Client: The target is a cupin type-2 domain-containing protein: MKKYLTAIAFASTLSSFYSVAQQGNVSVNTLVKTTNSWDGSSLPAYPSGTPEITILDINIPAGTTLPLHIHPVINAGVVIKGQLKVTKPSGEVLMLNAGDPIVELVNQVHTGKALGEEDVRIIVFYAGEKGKAITVKKQ

The starting antibody Fv, numbered sequentially along each chain, is: VH: QITLKESGPTLVKPTQTLTLTCTFSGFSLSDEPGVDSWIRQPPGKALEWLASIFWEDPKLYNPSLKSRLTVTKDTSKNQVVLTMTNMDPVDTATYYCARNTPNRKNYWGQGTLVTVSS VL: DIQMTQSPSSLSTSVGDRVTITCRASQDVNNNLAWYQQKPGKAPKLLIYDATKLQSGVASRFSGSGSGTDFTFTISSLQPEDVATYFCQQYAGFSPTFGQGTKLEIK

Predicted complex (target, then binder):
């Protein structure tokens, strides 16, 4: 059996050329495709009224825990920075790092906490309906 | 082995404040995520949820009792504490603490009967 | 608050029989429904969570079905040790709520 000659000789120099020669191509990476929220519960139908899209850029300071809340509309997001922990009353948890998508709970209570020493930045899309709230907080 | 134990007075007079303590054994409350709750059951009747506290610190209270309830966590003593003000004979019940974990384990204390009478 | 209406309130049947208990929620709770067993003088024991999922260590004769507002709990073949009161619980909203219970006895 041989071995290779361990093909070693030139890998490092090619790394440099990769860097310089790289051209932008369109690439597509599916982050999520689902009919369920992250806990496996079914998403509701899209609303039949006048649509109203909201996109929020949310910064959660390090160590902050959000108030308990409900979203009455379909919502999904992507964590841009930091580590976010989402918890529901059942004890069930979702852990999100930068680049991770979330299809959030609809009509279910939950909270989020920014873990570690970094702020969490998350972009969240809400597929709402004009005149309807996107977030309901515990009073 | 994880266990929960309720402790506190078993007899309380009307208008007094009840303080119940749930002591956890077999894990550290500061280190282990979960949701801890207080639930009561009047004799022969349905369970009634009172309050919950998340490891992350948010709290929920039964809205019909909210003005009378406070739930707190003392991680140094491995305890969750319920305070209920202005006790009345209708509050006579067995009081339980319970815990839900991220891996869907569900734990209950044995319960403690609290009788409210003059 | 989301109200849970449980039926029947009591049931008496024979060892080996199939038992069916239902819960109806006043609002859509999706799959956020649990079934508990409670024996006299004891704390409730979780049997079914998320409407259909069997808790670890629970016998396979217990099952749950349904979603939204209508839920069913089934014991496929009643055993003597299954004599207890059974409760449903929803945990979707800000206030978890329980059904009033079904007392199960053997004739």
């Amino acid at each position: 059996m041989k071995k290779y000659l361990t093909a070693i000789a030139f890998a490092s120099t090619l790394s440099s050329f990769y860097s310089v020669a790289q051209q932008g191509n369109v690439s597509v990476n599916t982050l999520v495709k689902t009919t369920n929220s992250w806990d496996g519960s079914s998403l509701p139908a899209y609303p039949s009224g006048t649509p109203e899209i909201t996109i929020l850029d949310i910064n959660i300071p390090a160590g902050t825990t959000l108030p308990l809340h409900i979203h009455p509309v379909i919502n999904a997001g992507v964590v841009i920075k930091g580590q976010l922990k989402v918890t529901k009353p059942s004890g069930e948890v979702l852990m999100l790092n930068a680049g991770d998508p979330i299809v959030e709970l609809v009509n279910q209570v939950h909270t989020g906490k920014a873990l570690g020493e970094e702020d969490v930045r998350i972009i969240v899309f809400y597929a709402g309906e004009k005149g309807k709230a996107i977030t309901v907080k515990k009073q | 082995q994880i266990t929960l134990k309720e402790s506190g007075p078993t007899l309380v007079k009307p208008t007094q404040t009840l303080t119940l303590t749930c002591t956890f054994s077999g894990f550290s409350l500061s280190d282990e995520p979960g949701v801890d709750s207080w639930i009561r059951q009047p004799p022969g009747k349905a369970l009634e949820w009172l309050a919950s506290i998340f490891w992350e610190d948010p709290k929920l209270y039964n809205p019909s009792l909210k003005s009378r309830l406070t739930v707190t966590k003392d991680t140094s003593k491995n305890q969750v504490v319920l305070t209920m003000t202005n006790m009345d004979p209708v509050d006579t019940a067995t009081y339980y603490c319970a815990r839900n974990t991220p891996n869907r384990k569900n734990y209950w204390g044995q319960g403690t009967l609290v009788t409210v009478s003059s | 608050d989301i109200q849970m209406t449980q039926s029947p309130s009591s049931l008496s049947t024979s060892v080996g029989d199939r038992v069916t208990i239902t819960c109806r929620a006043s609002q859509d709770v999706n799959n956020n429904l649990a079934w508990y067993q409670q024996k006299p003088g004891k704390a409730p024991k979780l049997l079914i969570y998320d409407a259909t999922k069997l808790q670890s260590g629970v016998a396979s004769r217990f099952s749950g079905s349904g979603s939204g507002t209508d839920f069913t709990f089934t014991i496929s073949s009643l055993q003597p040790e299954d004599v207890a009161t059974y409760f449903c619980q929803q945990y979707a909203g800000f206030s978890p709520t329980f059904g009033q219970g079904t007392k199960l006895e053997i004739k």

Consultant: Every structure and binding verdict here is a prediction from modelling, not a measurement.

Client: The first mutant combines VH Thr101→Asp and VL Ala92→Gly. The threonine grazes target Ser90, Gly91 and Glu92, and the alanine shares a backbone hydrogen bond with target Val109. Is predicted binding better, or not?

Consultant: No, it's worse. The aspartate stays peripheral, and the glycine loses the hydrogen bond. Glycine's flexibility may loosen CDR-L3, but either mutation could be responsible.

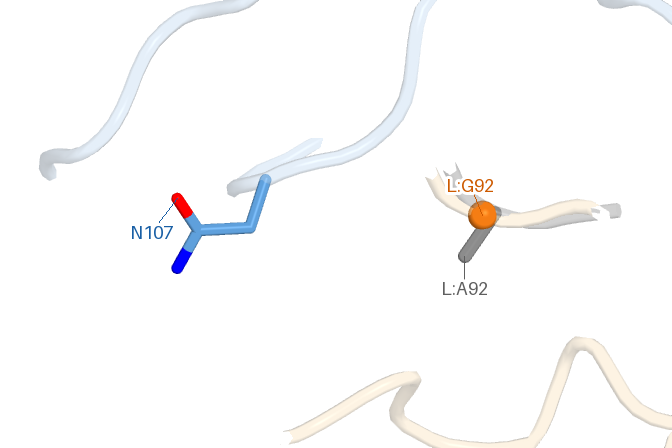
VL Ala92→Gly near target Asn107, with the old side chain gray, the new one orange and the target blue. These views use one predicted model apiece and draw its polar contacts as dashes; the text counts only contacts that most of the models share.

Client: VL Asn31, in CDR-L1, rests against target Ser41. What's the verdict on Asn31→His?

Consultant: Favorable: stronger predicted binding, so this becomes the working design. Histidine keeps Ser41 and also reaches target Asp39. Its ring probably covers this polar loop better, although VH Leu60 loses contact with target Lys138.

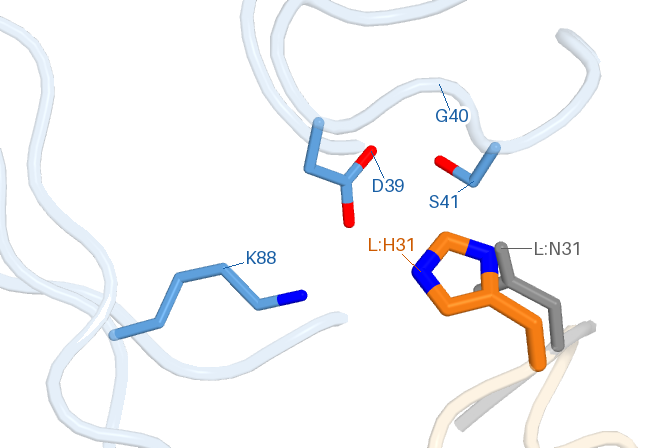
VL Asn31→His with target Asp39, Gly40, Ser41 and Lys88.

Client: VH Arg104 forms a salt bridge with target Glu92, and VL Asn32 hydrogen-bonds to target Lys88 and Gln108. Should Arg104→Lys with Asn32→Met enhance or reduce affinity?

Consultant: It's expected to reduce it sharply. Lysine keeps the bridge, but methionine only leans on Gln108, and VL His31 loses target Asp39. The missing hydrogen bonds are the likeliest cause, though neither mutation is tested alone.

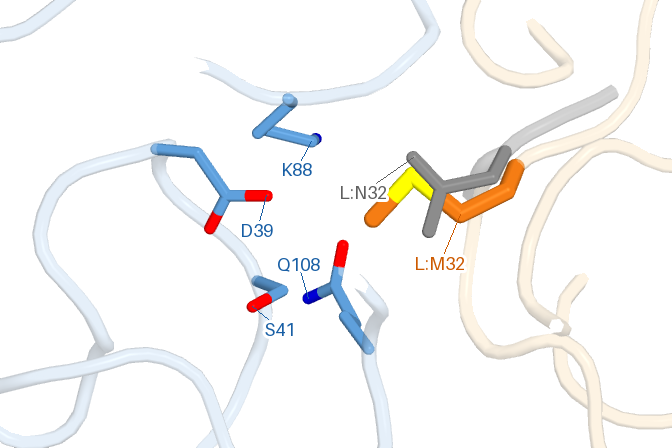
VL Asn32→Met with target Asp39, Ser41, Lys88 and Gln108.

Client: How does VH Thr101→Gln fare, at that CDR-H3 position skimming target Ser90 to Glu92?

Consultant: It's predicted to fare worse. Glutamine hardly engages them either. VH Asn100 gains a hydrogen bond to the target Pro89 backbone, but losses elsewhere include the VH Arg104 salt bridge, which suggests an indirect effect.

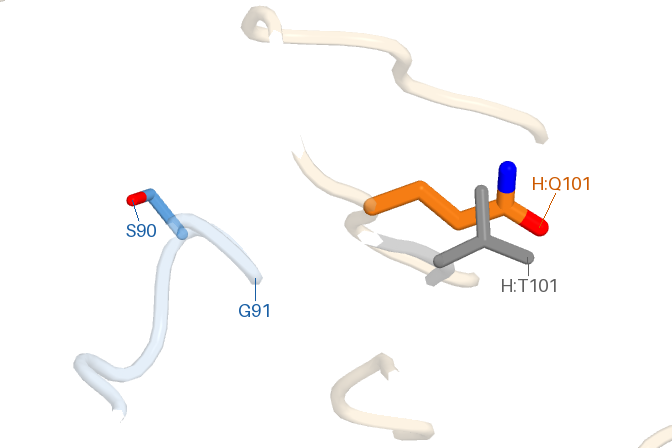
VH Thr101→Gln beside target Ser90 and Gly91.

Client: VL Tyr91 lies against target Ser90. Is Tyr91→Pro favorable or unfavorable?

Consultant: Unfavorable, as modelled. Proline gives up Ser90 and only brushes target Pro89. It probably lacks the reach of the aromatic ring, and it may also constrain CDR-L3.

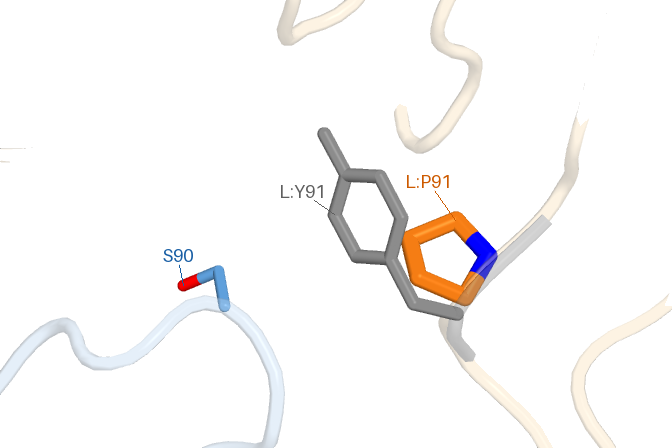
VL Tyr91→Pro near target Ser90.

Client: VH Pro102 sits against target Val93. Is binding expected to improve after Pro102→Leu?

Consultant: No, it's predicted to be far worse. The leucine can't be placed reliably, so contacts offer no explanation. Proline's rigidity may help shape CDR-H3.

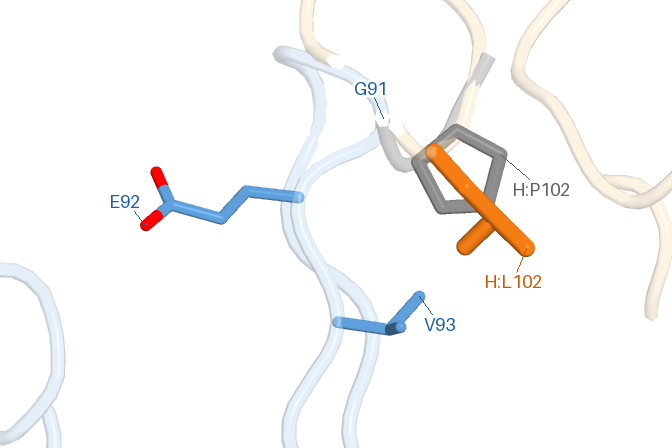
VH Pro102→Leu with target Gly91, Glu92 and Val93.

Client: VH Leu60 touches target Leu68, and VH Asn100 touches target Ser90. What's the verdict on Leu60→Gly with Asn100→Gln?

Consultant: Unfavorable: weaker computed binding. Glutamine retains Ser90, while glycine scarcely reaches Leu68. Losing that hydrophobic contact plausibly hurts, even though VL Phe94 now meets Leu68, but the two mutations' effects can't be separated.

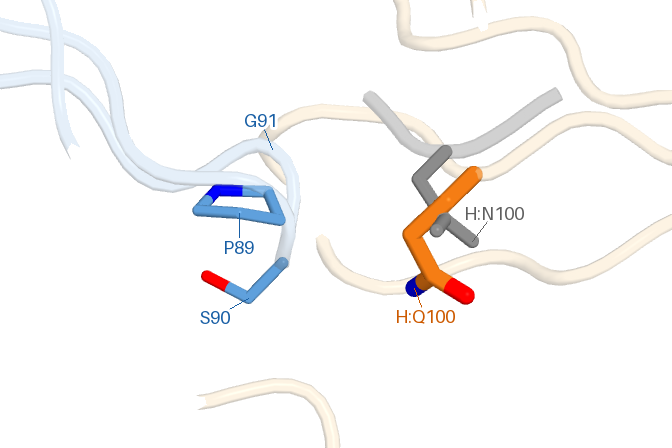
VH Asn100→Gln with target Pro89, Ser90 and Gly91.

Client: VL His31 contacts target Asp39 and Ser41. Would His31→Tyr raise or lower affinity?

Consultant: It's expected to lower it greatly. Tyrosine settles on target Ser42 instead. Despite some new contacts elsewhere, hydrogen bonds vanish between VL Asn32 and target Lys88, and between VH Glu56 and target Thr65. Histidine may fit where the larger ring shifts the whole binder.

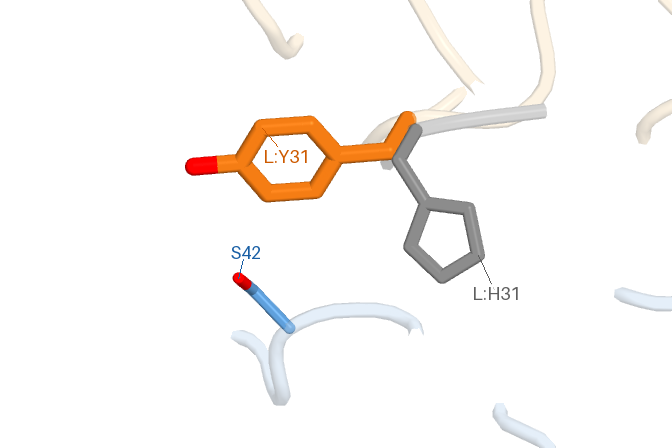
VL His31→Tyr near target Ser42, with the old binder overlaid on the new pose.

Client: How does VH Thr101→Leu compare with the working design, whose threonine lightly touches target Ser90 to Glu92?

Consultant: It fares far worse in the prediction. Leucine is just as peripheral. Its CDR-H3 neighbors gain contacts, while VH Glu56 and VL Asn30 lose some. Direct contacts don't explain why every mutant replacing this threonine suffers; perhaps it supports the loop's shape.

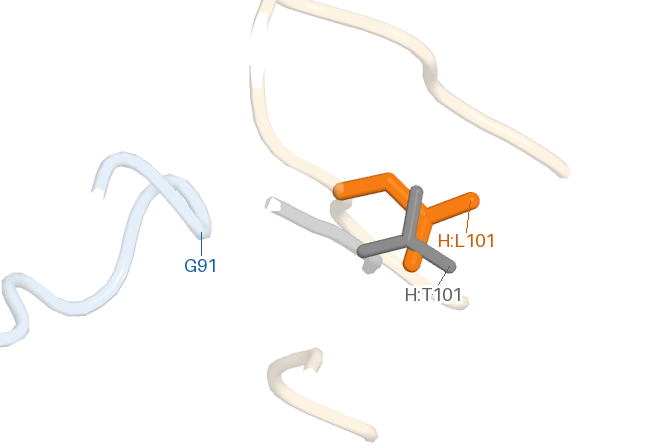
VH Thr101→Leu beside target Gly91.

Client: VH Trp55, in CDR-H2, just reaches target Lys85. Is Trp55→Ser favorable or unfavorable?

Consultant: Neither; it's predicted to be about neutral, and the working design keeps tryptophan. Serine makes no lasting contact with the target, so the big ring apparently contributes little.

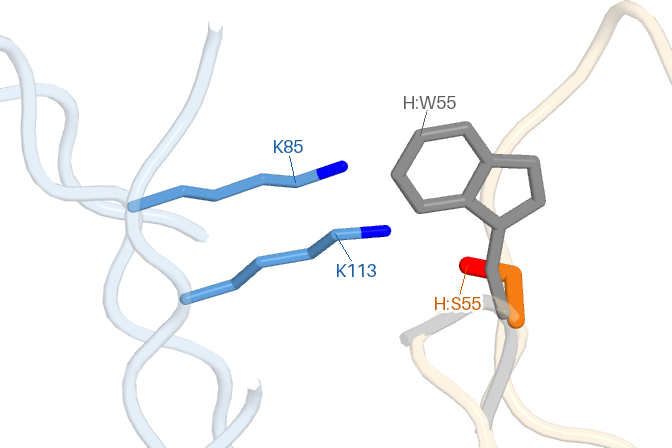
VH Trp55→Ser with target Lys85 and Lys113.

Client: VH Val35, in CDR-H1, nestles against target Pro89. Is modelled binding better after Val35→Tyr?

Consultant: No, it's worse. Tyrosine still meets Pro89, but packing is lost between VH Glu56 and target Thr87, and between VH Pro58 and target Thr111. The extra bulk may nudge CDR-H2 away.

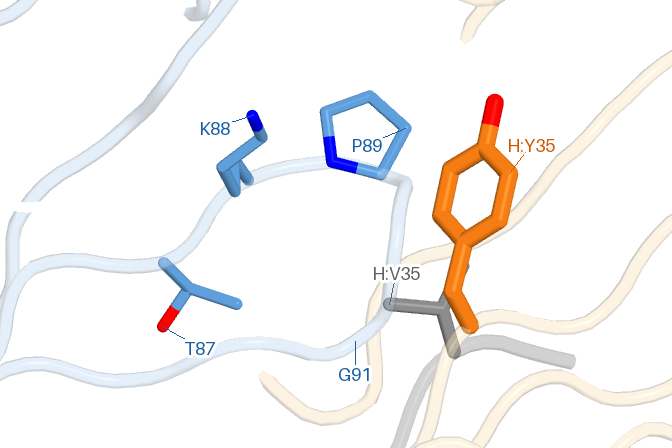
VH Val35→Tyr with target Thr87, Lys88, Pro89 and Gly91.

Client: What's the verdict on VH Val35→Phe with VH Trp55→Tyr, replacing the residues on target Pro89 and at the edge of target Lys85?

Consultant: Unfavorable: binding is predicted to weaken. Both contacts persist, but VH Glu56 loses its backbone hydrogen bond to target Thr65 and its packing against target Thr87. That fits an aromatic ring being too large at VH position 35, though the second mutation may contribute.

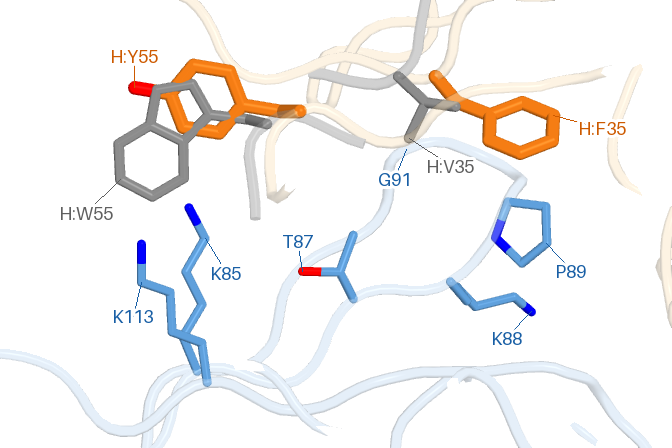
VH Val35→Phe and Trp55→Tyr with target Lys85, Thr87, Pro89 and nearby residues.

Client: VH Glu56 forms a salt bridge with target Lys85, hydrogen-bonds to target Thr65 and Thr87, and lies against target Lys113. Is Glu56→Tyr affinity-enhancing or affinity-reducing?

Consultant: It's expected to be strongly reducing. Tyrosine touches target Thr65, both lysines and Leu115, but the bridge and hydrogen bonds disappear. A neutral ring seems a poor substitute for an acid beside two positive charges.

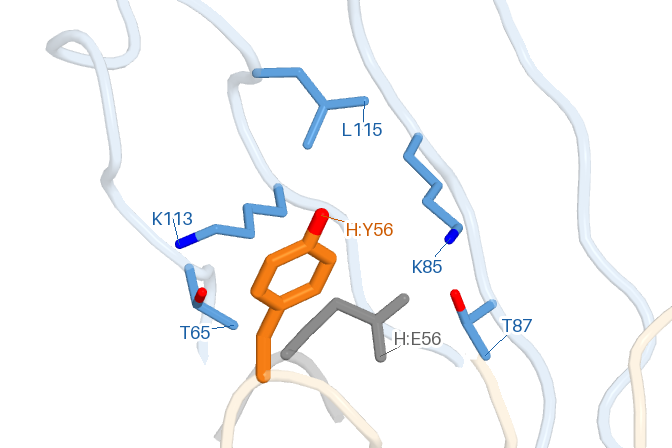
VH Glu56→Tyr with target Thr65, Lys85, Thr87, Lys113 and Leu115.

Client: How does VH Trp55→His with VH Glu56→Asp fare, changing both the ring that grazes target Lys85 and the acid that pairs with it?

Consultant: It's predicted to fare better, and both mutations join the working design. Histidine remains marginal. Aspartate gives up the threonine hydrogen bonds but forms salt bridges with both target Lys85 and Lys113. The shorter acid may sit better between them, although no mutant isolates its effect.

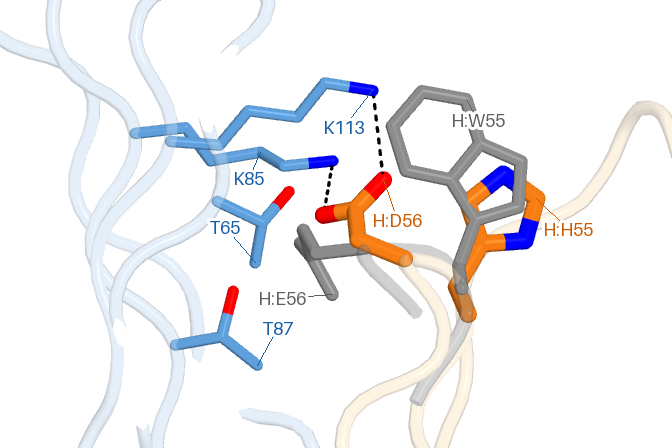
VH Trp55→His and Glu56→Asp with target Thr65, Lys85, Thr87 and Lys113.

Client: VH Pro58 fits against target Thr65, Leu68 and Thr111. Is Pro58→Ala favorable or unfavorable?

Consultant: Very unfavorable, by prediction. Alanine retains only Leu68. The proline ring probably both fills this patch and steadies CDR-H2.

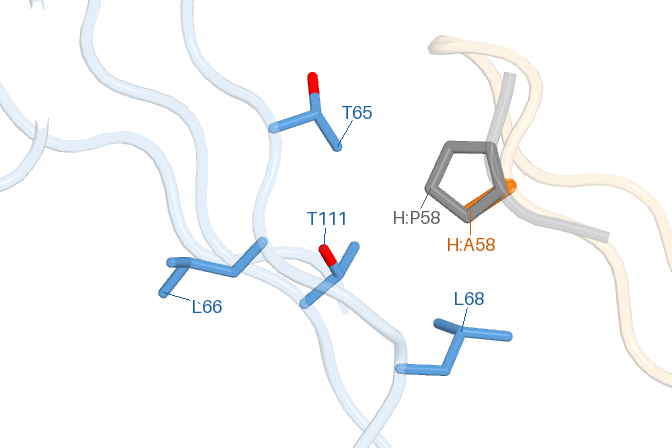
VH Pro58→Ala with target Thr65, Leu66, Leu68 and Thr111.

Client: VL Pro96, in CDR-L3, has no consistent contact with the target. Is predicted binding better after Pro96→Leu?

Consultant: Better, yes, and the mutation is carried forward. Leucine reaches target Pro89. That added hydrophobic packing seems to outweigh the loss of contact between VH Asn100 and target Ser90.

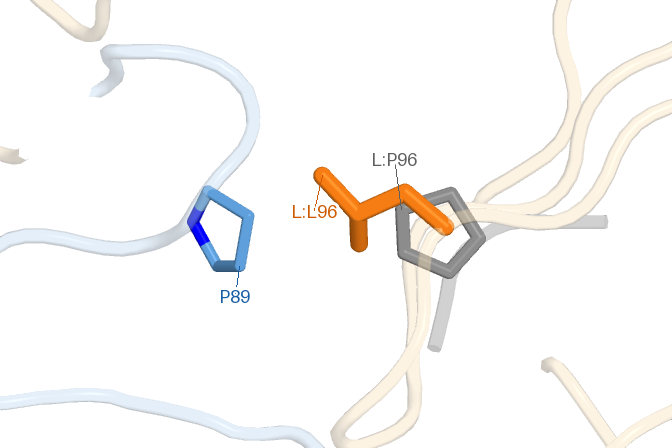
VL Pro96→Leu beside target Pro89.

Client: VL Phe94 lies among target His69, Ile70, Val109, Val136, Lys137 and Lys138. What's the verdict on Phe94→Ile?

Consultant: Unfavorable: weaker modelled binding. Isoleucine keeps only Val109 and Lys138. Being hydrophobic is apparently not enough, as this surface seems to need the ring's breadth.

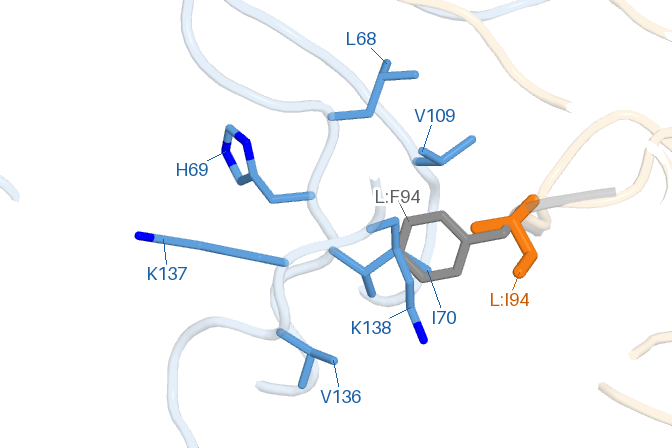
VL Phe94→Ile with target His69, Ile70, Val109 and Val136 to Lys138.

Client: Which design comes out best overall?

Consultant: The one with VH Trp55→His and Glu56→Asp, plus VL Asn31→His and Pro96→Leu. It's predicted to bind far better than the start, with a confidently modelled interface. Its sequence is: VH: QITLKESGPTLVKPTQTLTLTCTFSGFSLSDEPGVDSWIRQPPGKALEWLASIFHDDPKLYNPSLKSRLTVTKDTSKNQVVLTMTNMDPVDTATYYCARNTPNRKNYWGQGTLVTVSS VL: DIQMTQSPSSLSTSVGDRVTITCRASQDVNHNLAWYQQKPGKAPKLLIYDATKLQSGVASRFSGSGSGTDFTFTISSLQPEDVATYFCQQYAGFSLTFGQGTKLEIK

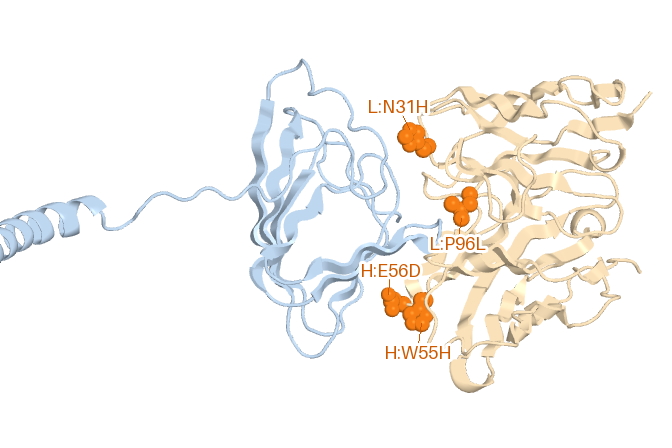
The final complex, with the target pale blue, the binder pale orange and the mutated side chains as orange spheres.

Client: So what does this target want from a binder?

Consultant: The predictions favor hydrophobic packing around target Pro89, from a compact VH Val35, an aromatic VH Phe54 and an aliphatic VL Leu96. VH Pro58 and Leu60 cover target Leu68, VL Tyr91 meets target Ser90, and the ring of VL Phe94 spans the patch around target Ile70 and Val109.

Among polar contacts, they favor an acid at VH position 56 facing target Lys85 and Lys113, hydrogen bonds from VL Asn32 to target Lys88 and Gln108, and a mid-sized VL His31 by target Ser41. The best design also keeps VH Arg104 paired with target Glu92, and the VL Ala92 backbone bonded to target Val109.

VH position 55 looks tolerant. The predictions argue against large aromatics at VH positions 35 and 56 or VL position 31, against trimming side chains that already pack well, and against replacing VH Thr101 or Pro102, which seem to matter more than their modest contacts suggest.